# A minibinder against an archaeal methyltransferase

The surface covered by this binder combined the edge of a β-sheet with neighbouring helices, whose leucines and isoleucines formed hydrophobic patches bordered by charged residues. It belonged to the constitutive methylated-DNA--protein-cysteine methyltransferase, a DNA repair protein from Archaea.

Target sequence: MVSFRCFEENKNTVLDQVRFFVNETDALNYILREKLEIFEDNSLTDCKEILALKELILNYLSGKNFNLFDSIKALNINLAEEEKFTTEFSRNVIKSLINLDRGEKTTYSEIGAKIGSKAYRAIGNVLRKNPLPLIIPCHRVLKKSGDIGGFMGESDKSWQVNLKKNLLKIEESN

The 81-residue binder met that surface with three helices, a loop and a long strand.

Starting sequence: MEGLSPRVRERIRRIKEAMARASGSTNFEPLEEFMEEFGSEEAADYAERAMARLRRLAREWREALGVSVLVLSFRRRPLPQ

Co-folded model of the target and the binder:
């Protein structure tokens, strides 16, 4: 489901957030609170970049083997990374993630080593606050032990952790 | 809610019933605030269409990911303020 207005000439369209919902009621509540406009698929003819984005995500989640972040960056859609990741620390964390290929995994300590930091709790905070999960692949970060760890602010038997497991499974197929 | 037509109030009741069926717990406050602010047949129609679309989409994802809905939200980048 997508909500927006498209101004192709100005490139003003920013992908703001990717949000997952376990049920329709939570999604409706989000849509109503944020006052999102629902953009019907049959009205997307003038917004071909958004149709392409939707198709990339659907193909990726069906198990097709490609680099999702790179493919989305090739579209004419603004991810506004500098607005979303305002510190050099957070940008370095994100950079280490987007350099992972599909099927690769990392750990908090490996990220720390790459960016020259032992602030593993701060790395975790950057991952929890990621407004573009899936696209910026914070689900690929595991604990040093190999344990799945948390996802989107939850760390135990939660639907968020189940989603993380399922995304990793999809990326292991092919 | 008292300022809404009987038809609009009945549509809200049906939306609440669909929301309750779709989850194990329900929070109607966002719907009620939305209808208090916008209070028209158009607002009720919007909420009904949104819920109907969400219910159609939810079946496609549940088995693969354990979630029902993926929302991509976009905004215009305004002129600097």
């Amino acid at each position: 489901m997508v909500s927006f207005r498209c101004f192709e000439e100005n490139k003003n369209t920013v992908l703001d957030q990717v949000r997952f919902f376990v049920n329709e009621t939570d999604a409706l509540n989000y849509i109503l609170r944020e006052k999102l406009e629902i953009f019907e698929d049959n009205s997307l003819t003038d917004c071909k970049e958004i149709l392409a984005l939707k198709e990339l995500i659907l193909n990726y989640l069906s198990g097709k083997n490609f680099n999702l972040f790179d493919s989305i960056k090739a579209l004419n859609i603004n991810l506004a990374e500098e607005e979303k990741f305002t510190t050099e620390f957070s940008r370095n964390v994100i950079k280490s993630l987007i350099n992972l290929d599909r099927g690769e995994k990392t750990t908090y300590s490996e990220i720390g080593a790459k960016i020259g930091s032992k602030a593993y709790r701060a790395i975790g905070n950057v991952l929890r606050k990621n407004p573009l999960p899936l696209i910026i692949p914070c689900h690929r970060v595991l604990k040093k032990s190999g344990d799945i760890g948390g996802f989107m602010g939850e760390s135990d038997k939660s639907w968020q952790v189940n989603l993380k497991k399922n995304l990793l499974k999809i990326e292991e197929s092919n | 809610m008292e300022g809404l037509s009987p038809r609009v109030r009945e549509r809200i009741r049906r939306i609440k019933e669909a929301m309750a069926r779709a989850s194990g717990s329900t929070n109607f406050e966002p719907l009620e605030e939305f209808m208090e602010e916008f209070g028209s047949e158009e607002a009720a129609d919007y909420a009904e269409r949104a819920m109907a679309r969400l219910r159609r989409l939810a079946r496609e994802w549940r088995e693969a990911l354990g979630v029902s809905v993926l929302v991509l939200s976009f905004r215009r980048r305004p002129l600097p303020q």

All structures and binding effects described here were computed, and none was measured. A script made each variant from the running best.

## The third helix and the nearby strand

The first variant, Leu57Ala in the binder's third helix, was predicted to be beneficial. Leucine had rested against target Met1; alanine kept that contact and added a hydrogen bond between the backbones. Perhaps the smaller side chain let the chains approach more closely. This became the running best.

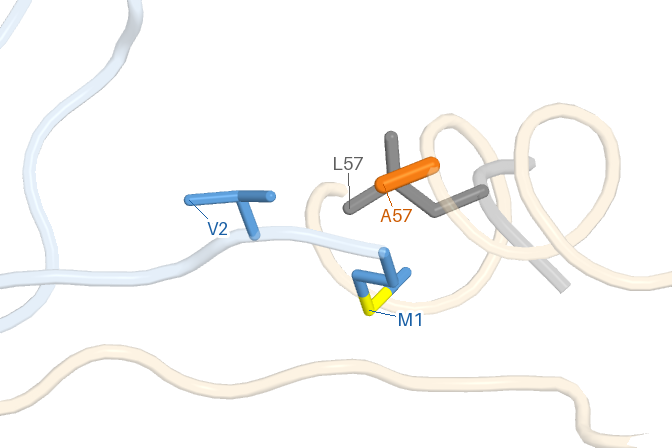
Leu57Ala, with the old side chain gray, the new one orange, and target Met1 and Val2 blue. These views use one predicted model apiece and draw its polar contacts as dashes; some don't hold up in repeat predictions, and the text doesn't count them.

Val69Ser, early in the binder's strand, lowered predicted affinity. Valine had paired its backbone with target Phe21 and touched Glu24 and Ala27. Serine only grazed target Met1, and the binder shifted. Valine's branched, nonpolar side chain favors strands and may have held the pairing in place.

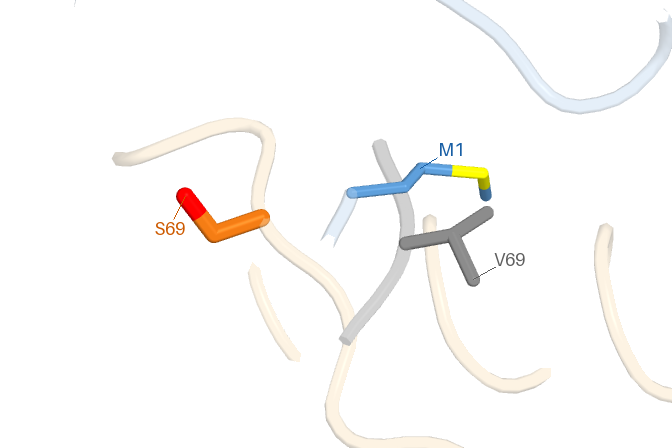
Val69Ser near target Met1, with the old binder laid onto the new pose.

Leu31Arg in the second helix, combined with Leu54Ile and Glu60Arg in the third, was predicted to be strongly deleterious. Binder Leu31 had touched target Leu32, while binder Leu54 had nestled among target Glu24, Ala27, Leu28 and Ile31. Neither replacement held a contact, and position 60 had none before or after. Lost hydrophobic packing was a likely cause, though no change was isolated.

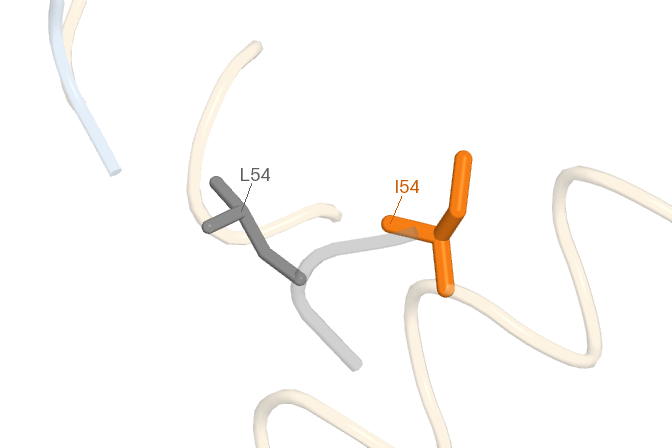
Leu54Ile, with the old binder laid onto the new pose and no target residue close enough to draw.

## The far strand and the third helix's flank

With Phe74His, farther along the strand, predicted affinity was much lower. Phenylalanine had filled a pocket lined by target Phe4, Thr13, Leu15, Ile50 and Leu53. Histidine instead met target Phe7 and Leu36 in a shifted pose, suggesting that its polar ring suited the greasy pocket poorly.

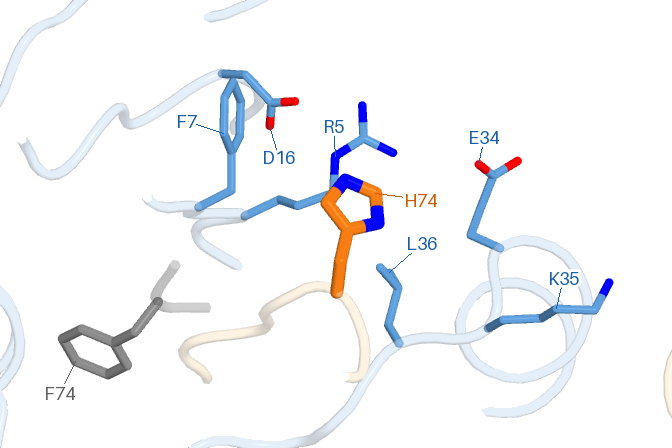
Phe74His near target Phe7 and Leu36, with the old binder laid onto the new pose.

Arg56His, in the third helix, was predicted to be neutral, so the running best stood. Arginine's salt bridge to target Glu40 disappeared, and histidine found no lasting partner. Either the bridge mattered little or gains elsewhere, such as binder Tyr46 against target Ile31, offset it.

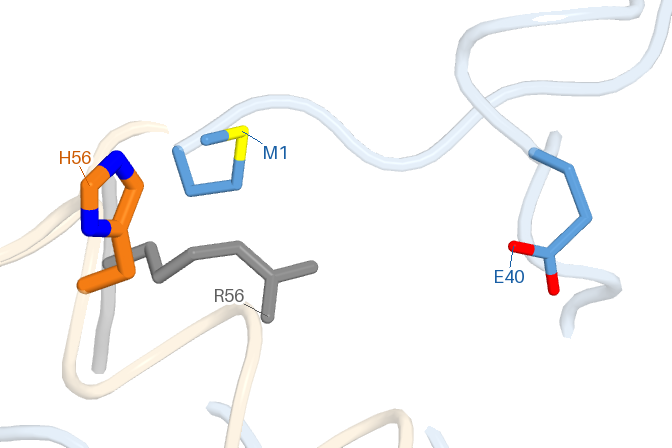
Arg56His with target Met1 and Glu40.

Arg56Tyr, together with Phe74Val and Arg76Lys in the strand, left predicted affinity about the same and was not kept. Tyrosine also gave up the bridge to target Glu40, and lysine traded target Phe7 for a hydrogen bond to Thr13. Valine still reached target Leu15 and Ile50, so a smaller hydrophobic residue seemed acceptable in the pocket, at least in this company.

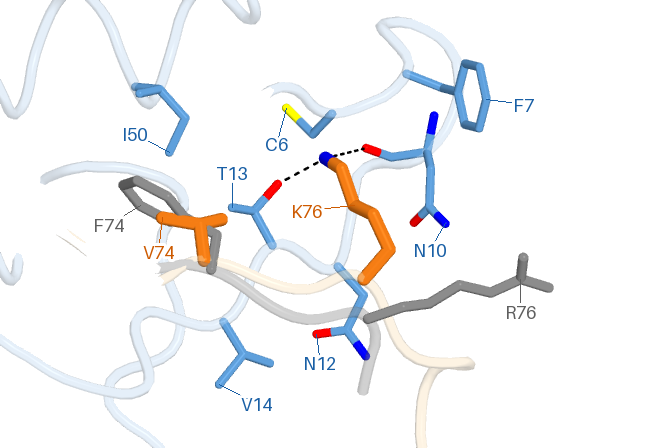
Phe74Val and Arg76Lys with target residues including Phe7, Thr13 and Ile50.

## The loop and the helical face

Trp61Ile, in the loop before the strand, was predicted to diminish binding. Tryptophan had spread across target Met1, Ile57, Leu58 and Leu61, whereas isoleucine only brushed the leucines. This patch apparently called for reach as well as hydrophobicity.

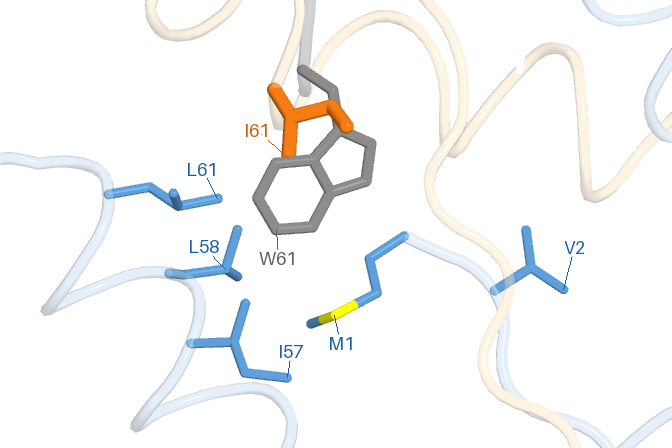
Trp61Ile with target Met1, Val2, Ile57, Leu58 and Leu61.

Ala22Glu in the first helix, Phe38Arg in the second and Arg62Pro in the loop were jointly predicted to boost binding. Alanine had touched target Glu24; glutamate hydrogen-bonded to target Thr25, despite the like charge nearby. Binder Arg38 kept little of phenylalanine's contact with target Lys35, and proline gave up a salt bridge to target Glu24. Elsewhere, binder Tyr46 gained packing and a hydrogen bond with target Ile31. These mixed effects singled out no change, and all three were carried forward.

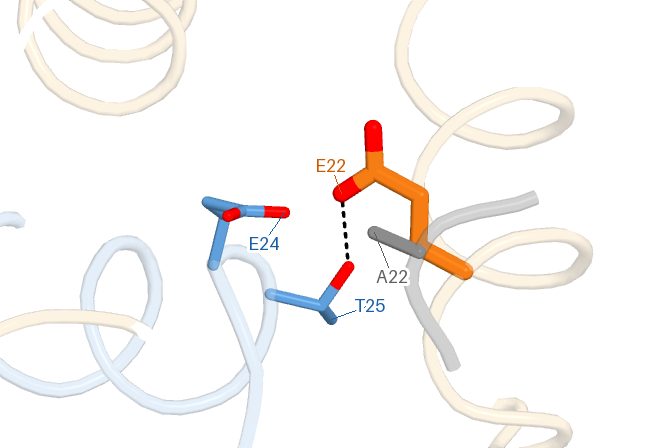
Ala22Glu with target Glu24 and Thr25.

Ala47Val, in the third helix, gave higher predicted affinity. Alanine had scarcely reached target Leu28, but valine lay against both Leu28 and Leu32. Its extra methyl groups probably filled space over this hydrophobic patch, although binder Leu31 lost its own contact there. The variant became the running best.

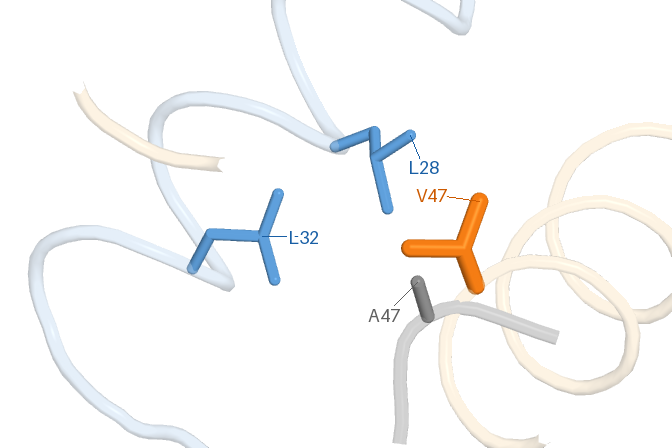
Ala47Val with target Leu28 and Leu32.

## The strand and the loop leading into it

Val69Pro, in the strand, was predicted to diminish binding sharply. Valine's packing and backbone pairing with target Phe21 vanished, leaving proline just within reach of target Val2 as the binder moved. Proline lacks the amide hydrogen used in strand pairing, and like serine it probably supported this stretch less well than valine.

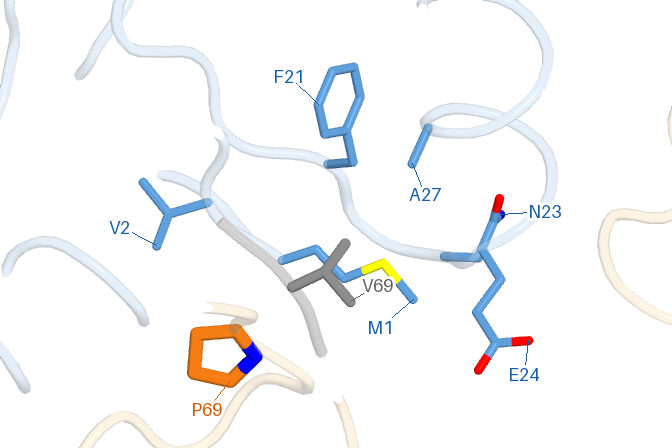
Val69Pro with target residues including Val2, Phe21, Glu24 and Ala27.

For Leu72Asn, in the middle of the strand, predicted affinity was far lower. Leucine had sat among target Met1, Val18, Leu53 and Ile57, its backbone bonded to target Val2. Asparagine merely skimmed target Phe4 in an altered pose. Burying a polar amide among those side chains was presumably costly.

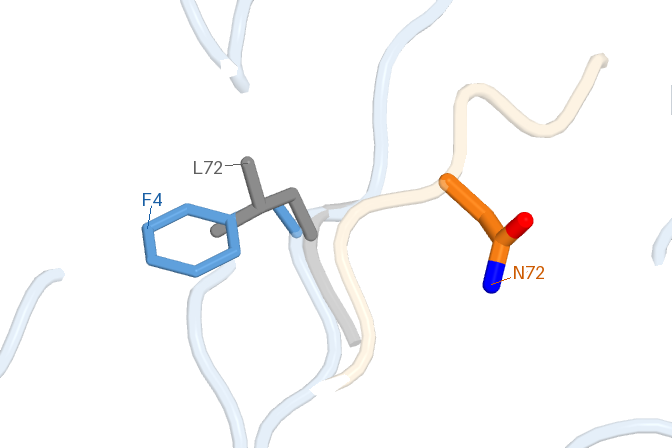
Leu72Asn near target Phe4, with the old binder laid onto the new pose.

A variant with Glu37Val in the second helix, Trp61Asn in the loop and Ser68His in the strand was predicted to be deleterious. Valine lost the salt bridge to target Lys35, and asparagine lost tryptophan's hold on target Leu58 and Leu61. Histidine kept the backbone pairing with target Phe21 but exchanged hydrogen bonds to target Asn23 and Glu24 for contact with Val22. The outcome echoed Trp61Ile, though any of the changes could have contributed.

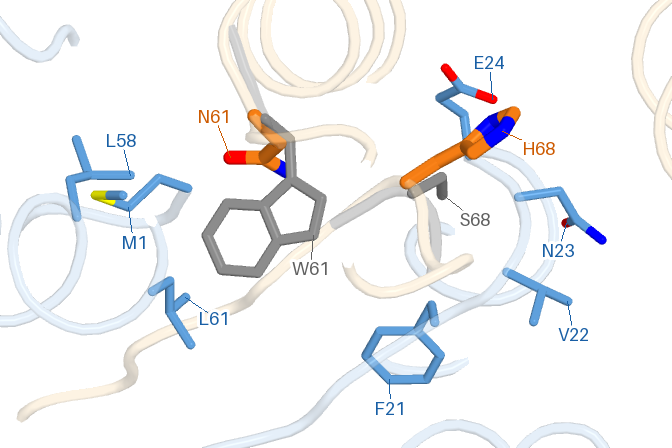
Ser68His and Trp61Asn with target residues including Phe21, Val22, Leu58 and Leu61.

Gly66Tyr, in the loop, was predicted to be highly deleterious. Tyrosine made fuller contact with target Asn166 than glycine had, yet the pose moved: binder Ala64 lost its hydrogen bond to that residue, and binder Leu65 left target Leu163. The loop may have depended on glycine's small size or flexibility.

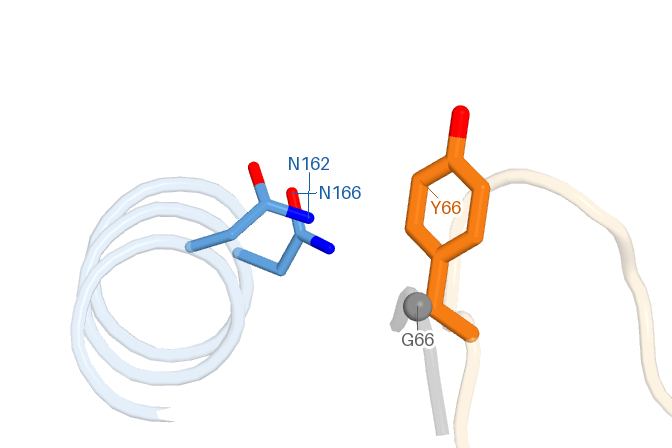
Gly66Tyr with target Asn162 and Asn166.

## The face and flank of the third helix

Leu54Arg, in the third helix, greatly lowered predicted affinity. Leucine's contacts with target Glu24, Ala27, Leu28 and Ile31 were lost, and arginine formed no stable replacement, even with the glutamate. Isoleucine had also lost these contacts in the earlier combined variant, so leucine's shape may have mattered alongside its hydrophobicity.

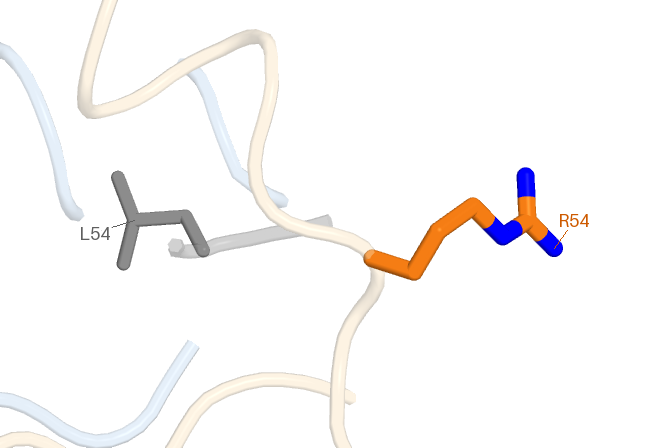
Leu54Arg, with the old binder laid onto the new pose and no target residue near enough to show.

Arg56Phe, on the same helix, was predicted to diminish binding. In this background neither residue held a contact with the target, so the site itself offered no explanation. Binder Met51 and Arg55 did lose contact with target Glu24, hinting at an indirect effect.

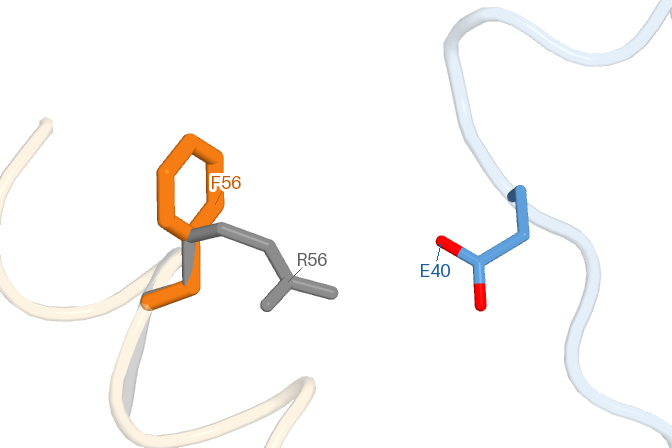
Arg56Phe with target Glu40.

## The whole interface

The overall best design carried Ala22Glu, Phe38Arg, Ala47Val, Leu57Ala and Arg62Pro. Its predicted affinity was far higher than that of the start, and its interface was modelled with confidence.

Final sequence: MEGLSPRVRERIRRIKEAMARESGSTNFEPLEEFMEERGSEEAADYVERAMARLRRAAREWPEALGVSVLVLSFRRRPLPQ

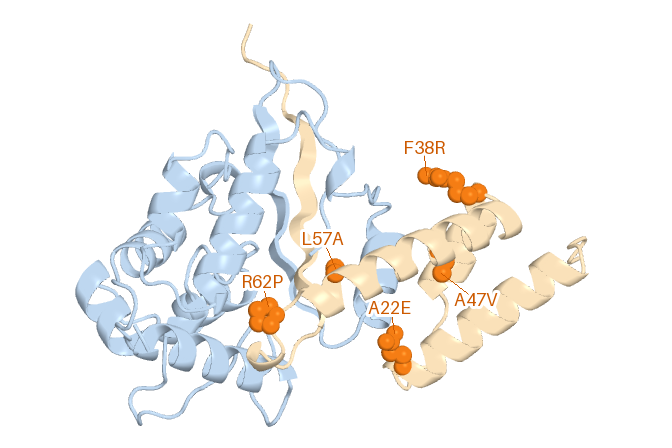
The final complex, with the target pale blue, the binder pale orange and the changed side chains as orange spheres.

The predictions favored a binder strand paired with the target's sheet and anchored by nonpolar side chains: valine at 69, leucine at 72 and phenylalanine, or possibly valine, at 74. In the binder's loop they favored a broad tryptophan at 61 and glycine at 66. On its third helix they preferred Val47 and Leu54 over the patch around target Leu28, with a small alanine at 57.

The salt bridges from binder positions 56 and 62 appeared dispensable, the latter only within a combined variant. The predictions argued against polar or charged residues at the hydrophobic anchors, proline in the paired strand, and bulk in place of the loop's glycine.